# Reshaping a minibinder against GrpE

We started with a helical minibinder of 94 residues, its first and third helices lying against the protein GrpE from a Deltaproteobacteria bacterium. All the structures and outcomes that follow were computed from models of the interface, not measured.

The target: MSQPKGPKVDLPDELVAELDKDVTSSEGDTRASSDEHAPAPAAPEEGATAAASAEERSPEEQLAEAQDRHLRLAAEFENFKRRALKERQDLFNYANENLVKELLSTVDNLERALEHARQTEEGDDIEKFLEGVELTYRSLMQVLEKAGVQKVEGRNEPFDPKVQEAIRRVPNKECEPGTVVEIYQPGYTLKDRLLRPALVAVSSRAGEESE

The starting binder: DVEFYTDLIASFEGNARFLKRAIAALRRLLDEQRELRAANPEEAARLRIIRGYLQLAYDSLVATLPSVRRFRREVERARRRARRRERRRRGGGG

Structure prediction before any mutation:
């Protein structure tokens, strides 16, 4: 069982090349035809020796057995092809997950720049410049959303440990305990998979020590 | 999917070019307006922080782009091999 290792090892080229060799090998593969292996040496000798035994197995019976073996091998090969294609698809989906994880730092850094920019004074050149940064951020997010990436936030909603990680508790009388009151870092999912949890502060009962 | 990676590459290249220009513009602003740094050090510090995050975003885009391009090539090669197998399976009789 080979596993992708480290950031450089997760490269799709290595995984796809390995899969392609296996699939191509299997189609022309003498291993898959090992049930069809070197049949020539046995057939003439079996015919002669099996004349005494082959009265138990006529040529028609031998043909039917060969046809049945062929059907079983064909079914097994189709099942193998289906499994190989599914495994390749899973490896592509896994590689997408890693690429999106690498992009999360880009998204975070754009958001941090925009957060600091919102504290900026009036200035036409700066505002127009920062509008371009915001368009850049939204352009990247639209591409990621098209791929199935969803942002995890949840401010003022109940804490959800499936997609959030509480790193701080804050006493708050105005909301139910366990409500998300602050988001320090957004989380992200890719389709059904969690890429990273949101880092949040959750409310606690008044008088509890905050962390 | 090849279209996803094509869109991602185009987005990266356009965004990287914009960020590079933006970083250079902020550097020139901070360098040419030394009086801003003296008269309003908090605003100058804020602009340096903005530039810092834009630089990190740019570096991440540039570092990731080769991997996206490589993965797109692998998807394209896999599609070509699948089409060749489909033509052989139909016996080339079509």
């Amino acid at each position: 069982m080979s596993q992708p290792k480290g950031p450089k090892v997760d490269l799709p080229d290595e995984l796809v090349a390995e899969l392609d060799k296996d699939v191509t090998s299997s189609e022309g593969d003498t291993r898959a035809s090992s049930d069809e292996h070197a049949p020539a040496p046995a057939a003439p000798e079996e015919g002669a020796t099996a004349a005494a035994s082959a009265e138990e197995r006529s040529p028609e019976e031998q043909l039917a057995e060969a046809q049945d073996r062929h059907l079983r091998l064909a079914a097994e090969f189709e099942n193998f092809k289906r499994r190989a294609l599914k495994e390749r698809q899973d490896l592509f989906n896994y590689a997408n997950e890693n690429l999106v994880k690498e992009l999360l730092s880009t998204v975070d850094n754009l958001e941090r720049a925009l957060e600091h920019a919102r504290q900026t004074e009036e200035g036409d050149d700066i505002e127009k410049f920062l509008e371009g940064v915001e368009l850049t951020y939204r352009s990247l997010m639209q591409v990621l959303e098209k791929a199935g990436v969803q942002k995890v936030e949840g401010r003022n909603e109940p804490f959800d440990p499936k997609v959030q990680e509480a790193i701080r508790r804050v006493p708050n009388k105005e909301c139910e305990p366990g409500t998300v009151v602050e988001i320090y870092q957004p989380g992200y999912t890719l389709k059904d998979r969690l890429l990273r949890p949101a880092l949040v502060a959750v409310s606690s009962r008044a008088g509890e020590e905050s962390e | 999917d090849v279209e996803f990676y094509t869109d991602l590459i185009a987005s990266f290249e356009g965004n990287a070019r914009f960020l590079k220009r933006a970083i250079a513009a902020l550097r020139r602003l901070l360098d040419e307006q030394r009086e801003l740094r003296a008269a309003n050090p908090e605003e100058a510090a804020r602009l340096r922080i903005i530039r810092g995050y834009l630089q990190l975003a740019y570096d991440s885009l540039v570092a990731t782009l080769p991997s996206v391009r490589r993965f797109r090539r692998e998807v394209e090669r896999a599609r070509r091999r699948a089409r060749r197998r489909e033509r052989r399976r139909r016996g080339g009789g079509g």

On the binder's first helix, L8, F12 and L19 met a hydrophobic surface formed by target L103, L110, L140 and V143. On its third helix, Y53 lay across target N109, R112, A113 and H116, A57 rested against target L110, and S60 hydrogen-bonded to target S105.

## R46Y, Y53E, A57L and S67Q

This mutant was expected to hurt binding severely relative to the start. It could not be placed reliably, leaving only the old contacts as clues. Glutamate removed the broad aromatic surface of Y53, and leucine may have crowded target L110 where alanine had fitted.

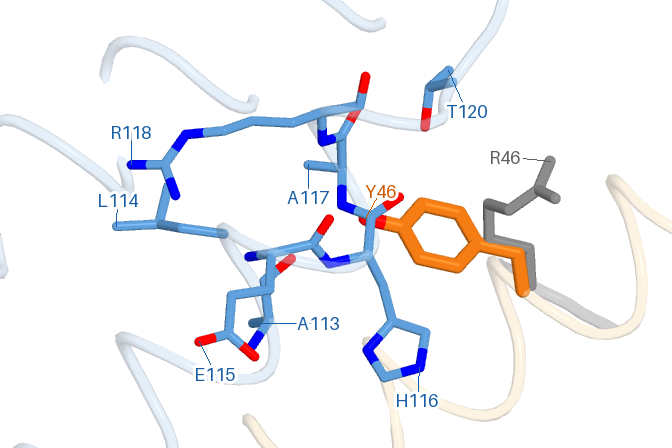
R46Y is overlaid on the earlier pose near target H116 and T120, with the old side chain gray, the new one orange and target residues blue. Each close-up shows one of several predicted models, with close polar atoms joined by dashes; the text follows the consensus of the predictions, so the two can differ.

## I50V, F71Y, E74L and A78M

Together these substitutions were expected to help, and the mutant became the best design so far. V50 kept its hold on target H116 and A117. As the binder shifted, the ring at 71 stayed on target A95 but exchanged target P12 and F92 for L99. L74 grazed target V16, and M78 reached target L19, where alanine had made no lasting contact. More hydrophobic surface along the third helix plausibly contributed, though no single substitution could be credited.

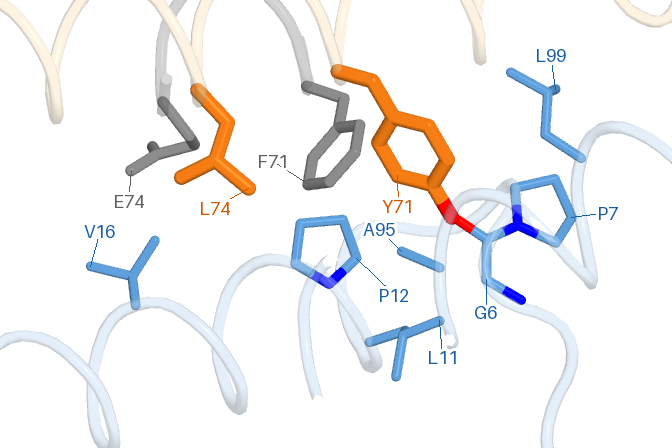
F71Y and E74L appear with target P12, V16, A95 and L99.

## L19F, V50I and L56W

Compared with that new design, these were expected to hurt badly. Each larger side chain kept its partners, while F19 added target V133 and I50 added target L130. Yet the binder moved, and its N15 lost a hydrogen bond to the backbone of target T136. Extra bulk may have disturbed how the helices sat.

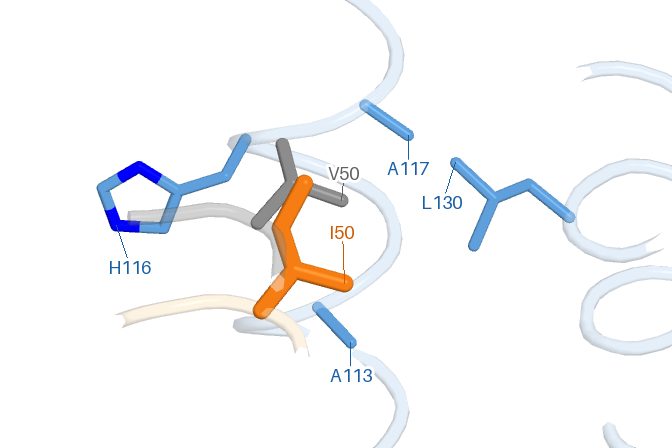
V50I is shown among target A113, H116, A117 and L130.

## F12G and A57Y

The pair was expected to hurt greatly, and no dependable pose emerged. Glycine removed the ring that had covered target L103 and L140, and it also tends to destabilize helices. Tyrosine probably needed more room than existed beside target L110.

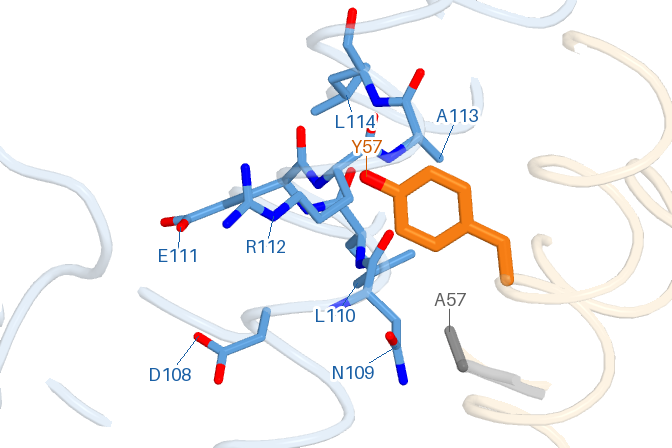
A57Y is superimposed on the earlier pose beside target N109, L110 and A113.

## F18V, L26A and R70H

This combination was expected to hurt. F18 had only brushed target T136, whereas V18 lay against target G132. A26 still touched target F129, and position 70 had no stable partner before or after. Shrinking two hydrophobic side chains may have thinned the packing, but the contacts offered no clear explanation.

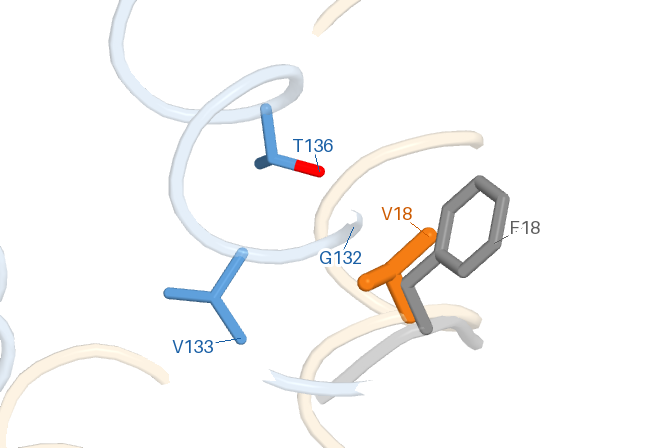
F18V appears beside target G132, V133 and T136.

## L29Y and R89A

Expected to help, these two were carried into the best design so far. L29 had made no consistent contact, but tyrosine reached a target loop, lying against its E122 and I126 and hydrogen-bonding to E122. A ring with a polar tip suited that mixed surface. Position 89 remained without a partner, making Y29 the likelier contributor, although it was not tested alone.

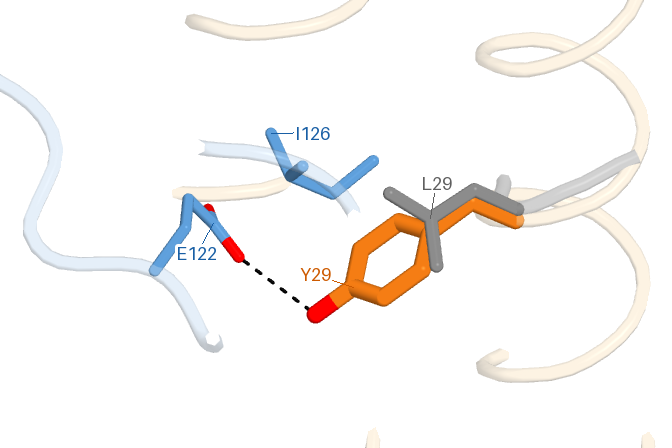
L29Y is shown with target E122 and I126, the old binder laid onto the new pose.

## Y5F, L61V, R70L and M78Q

The expected effect here was to hurt binding. Without its hydroxyl, F5 lost the hydrogen bond to target N96, and the shorter V61 scarcely reached target T106. L70 found target V16, and residue 78 moved from target R88 to F92. Those new contacts apparently did not offset the losses, which included binder L19 leaving target L110.

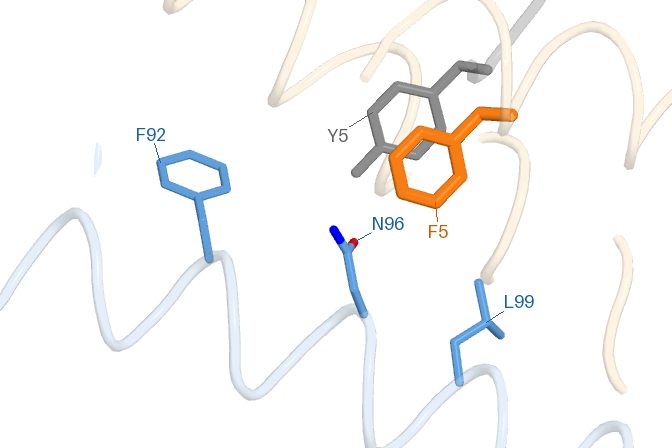
Y5F is drawn with target F92, N96 and L99.

## S11N and S60Y

These substitutions were expected to hurt a great deal, and left the binder's placement uncertain. S11 had been marginal, only skimming target S139, L140 and V143. S60, however, had hydrogen-bonded to target S105 and T106. Tyrosine carries its hydroxyl much farther out, so it probably could not reproduce that close fit.

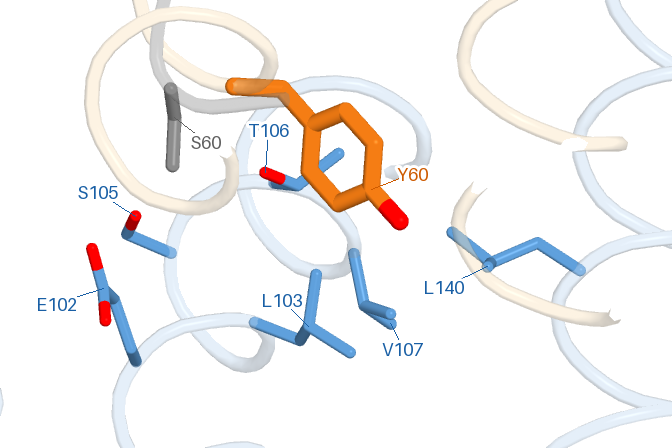
S60Y is overlaid on the earlier pose near target E102, S105 and T106.

## F4Y, Y29W and A57E

This mutant was expected to hurt sharply. Y4 added target N96 and V143 to its contact with target A147, but W29 lost the hydrogen bond to target E122. E57 pressed against target T106 and L110, while binder L19 lost contact with the latter. Placing a charge against a leucine was plausibly costly.

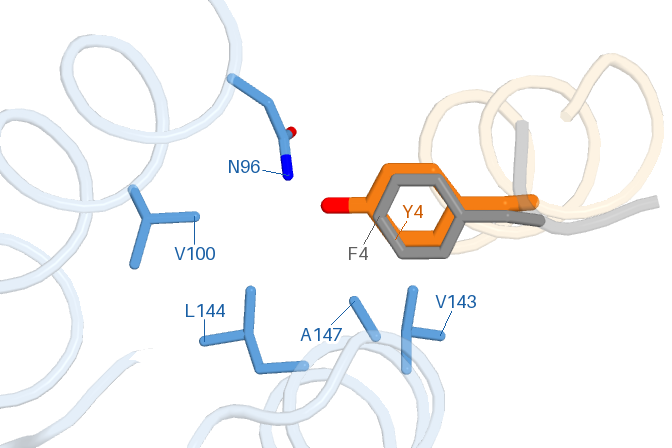
F4Y appears with target N96, V143 and A147.

## Y29P, L54Y, A57Q and V75P

Taken together, these were expected to hurt heavily, and no trustworthy pose resulted. Prolines may have distorted both interface helices while replacing residues that had touched target I126 and F92. The other two substitutions brought larger, more polar groups to sites facing hydrophobic target L110, A113 and V133.

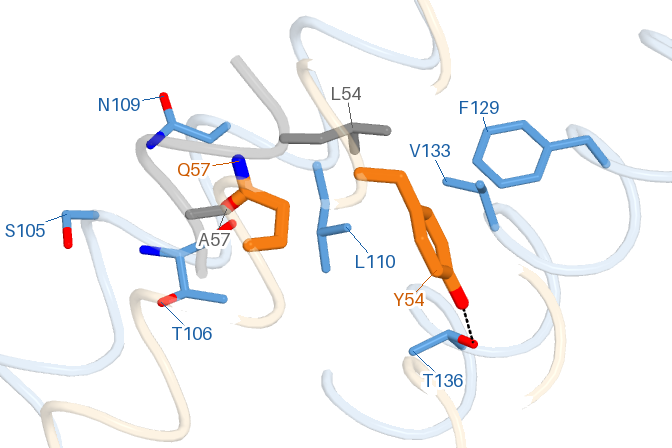
L54Y and A57Q are shown near target T106, L110, F129 and V133.

## F12Y, I49L and Y53E

Binding was expected to be badly hurt. L49 stayed on target H116. E53 formed a salt bridge with target R112 but gave up target N109 and H116, and Y12 kept target L103 while losing L140. The new charge pair seemingly could not repay the lost aromatic packing.

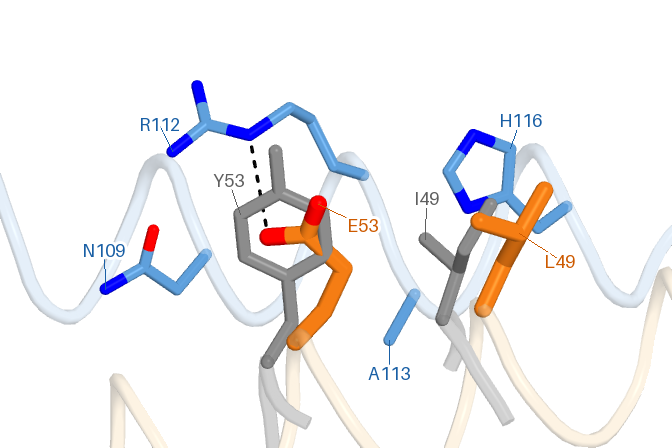
Y53E and I49L are drawn with target N109, R112, A113 and H116.

## L56T and Y71M

This pair was expected to make little difference and was not kept. T56 still met target N109. M71 retained target A95 while trading target L11, L19 and L99 for P12 and F92. The binder shifted, and its gains and losses may have roughly cancelled.

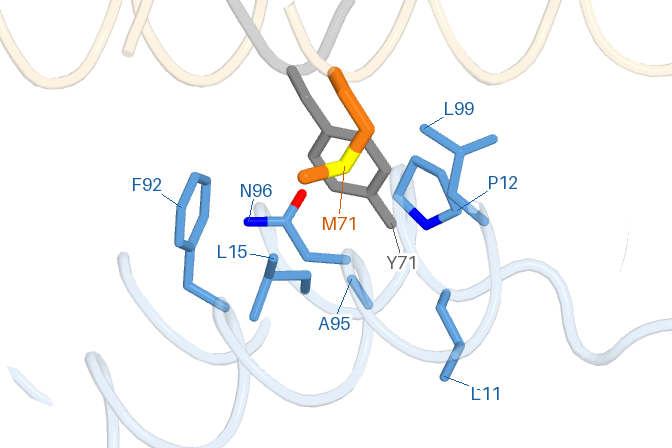
Y71M appears among target L11, P12, F92, A95 and L99.

## F4Y, I49A and V50I

These were expected to help, giving a new best design so far. Residue 4 moved from target A147 to F92. The smaller A49 still touched target H116, and the restored I50 kept target H116 and A117. Elsewhere, binder S60 and S67 gained hydrogen bonds to the target's T106 backbone and E102, respectively, although other polar contacts disappeared. Both F4Y and V50I had appeared in much poorer mutants, so their value could not be judged apart from their companions.

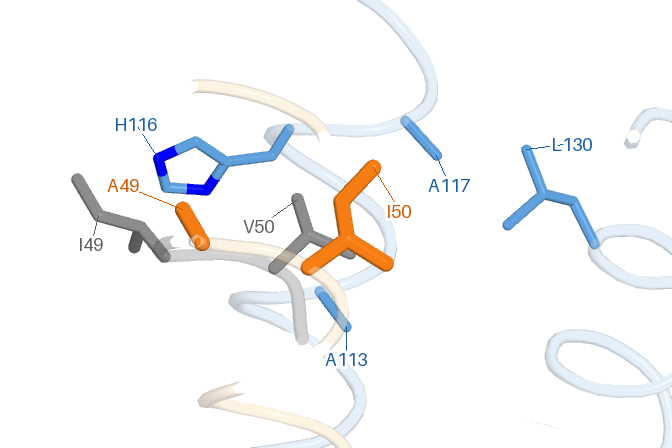
V50I and I49A are shown with target A113, H116, A117 and L130.

## L61I and L74F

The two were expected to hurt. F74 kept target V16 and L19, exchanging target L91 for L15 and F92. I61 touched target T106, but the backbone hydrogen bond made by L61 was gone, as were the bonds just gained by binder S60 and S67. Either branching near the backbone or the bigger ring may have unsettled this stretch.

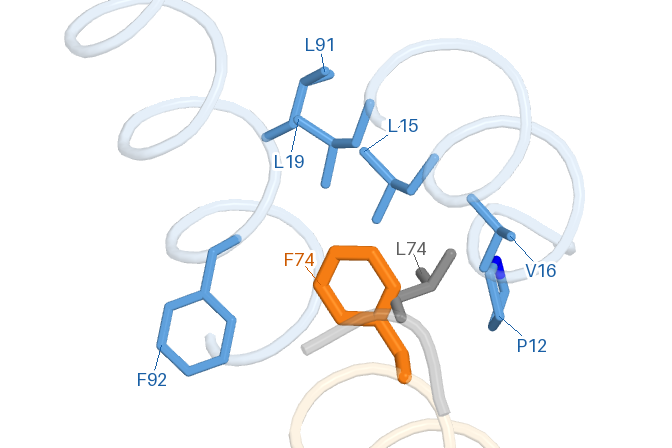
L74F is drawn among target L15, V16, L19, L91 and F92.

## R46H, A49Q, A57L and Y71L

This set was expected to hurt severely, with no reliable pose to inspect. R46 had stretched along target H116, Q119 and T120, which the shorter histidine might not manage. A49 and Y71 had touched target H116 and A95, respectively, and leucine again added bulk facing target L110.

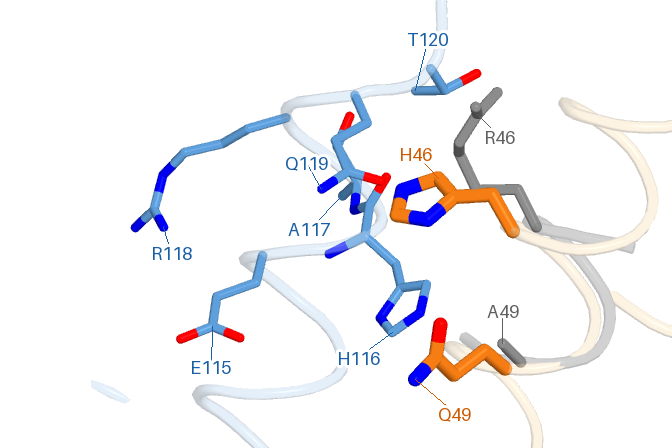
R46H and A49Q are superimposed on the earlier pose near target H116, Q119 and T120.

## F4Y, L29Y, I49A, F71Y, E74L, A78M and R89A in combination

The best design overall carried these seven substitutions, with position 50 back at isoleucine. Together they were expected to help greatly relative to the start, and the interface was predicted with confidence.

Its sequence: DVEYYTDLIASFEGNARFLKRAIAALRRYLDEQRELRAANPEEAARLRAIRGYLQLAYDSLVATLPSVRRYRRLVERMRRRARRRERRARGGGG

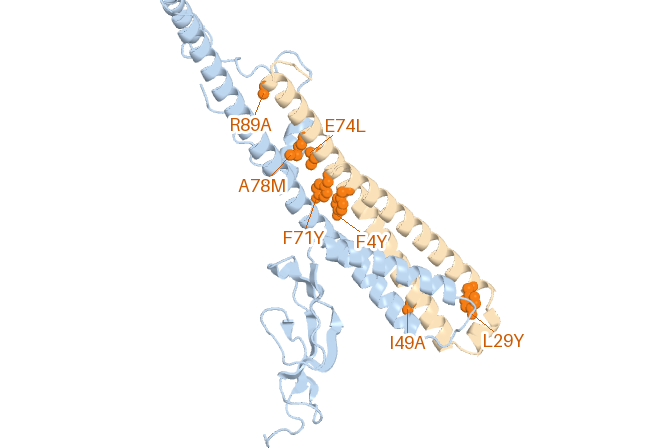
The whole complex shows the target in pale blue and the binder in pale orange, with side chains that differ from the start as orange spheres.

So what did this target want? The predictions favored a hydrophobic center, with binder F12 on target L103, L140 and V143, binder L19 and L54 against target L110 and V133, and aromatic Y53 spanning target N109 to H116. They favored small residues where the helices came close: A57 facing target L110, and S60 hydrogen-bonding to target T106. Toward the edges, they favored tyrosine at 29 reaching the loop around target I126, and hydrophobic residues at 74 and 78 near target L91.

They disfavored mutants that put prolines in helices, replaced F12 or Y53, or enlarged S60. Every mutant that enlarged A57 fared far worse, though each carried other substitutions too. The favored route was to preserve the close central fit and extend contacts around it.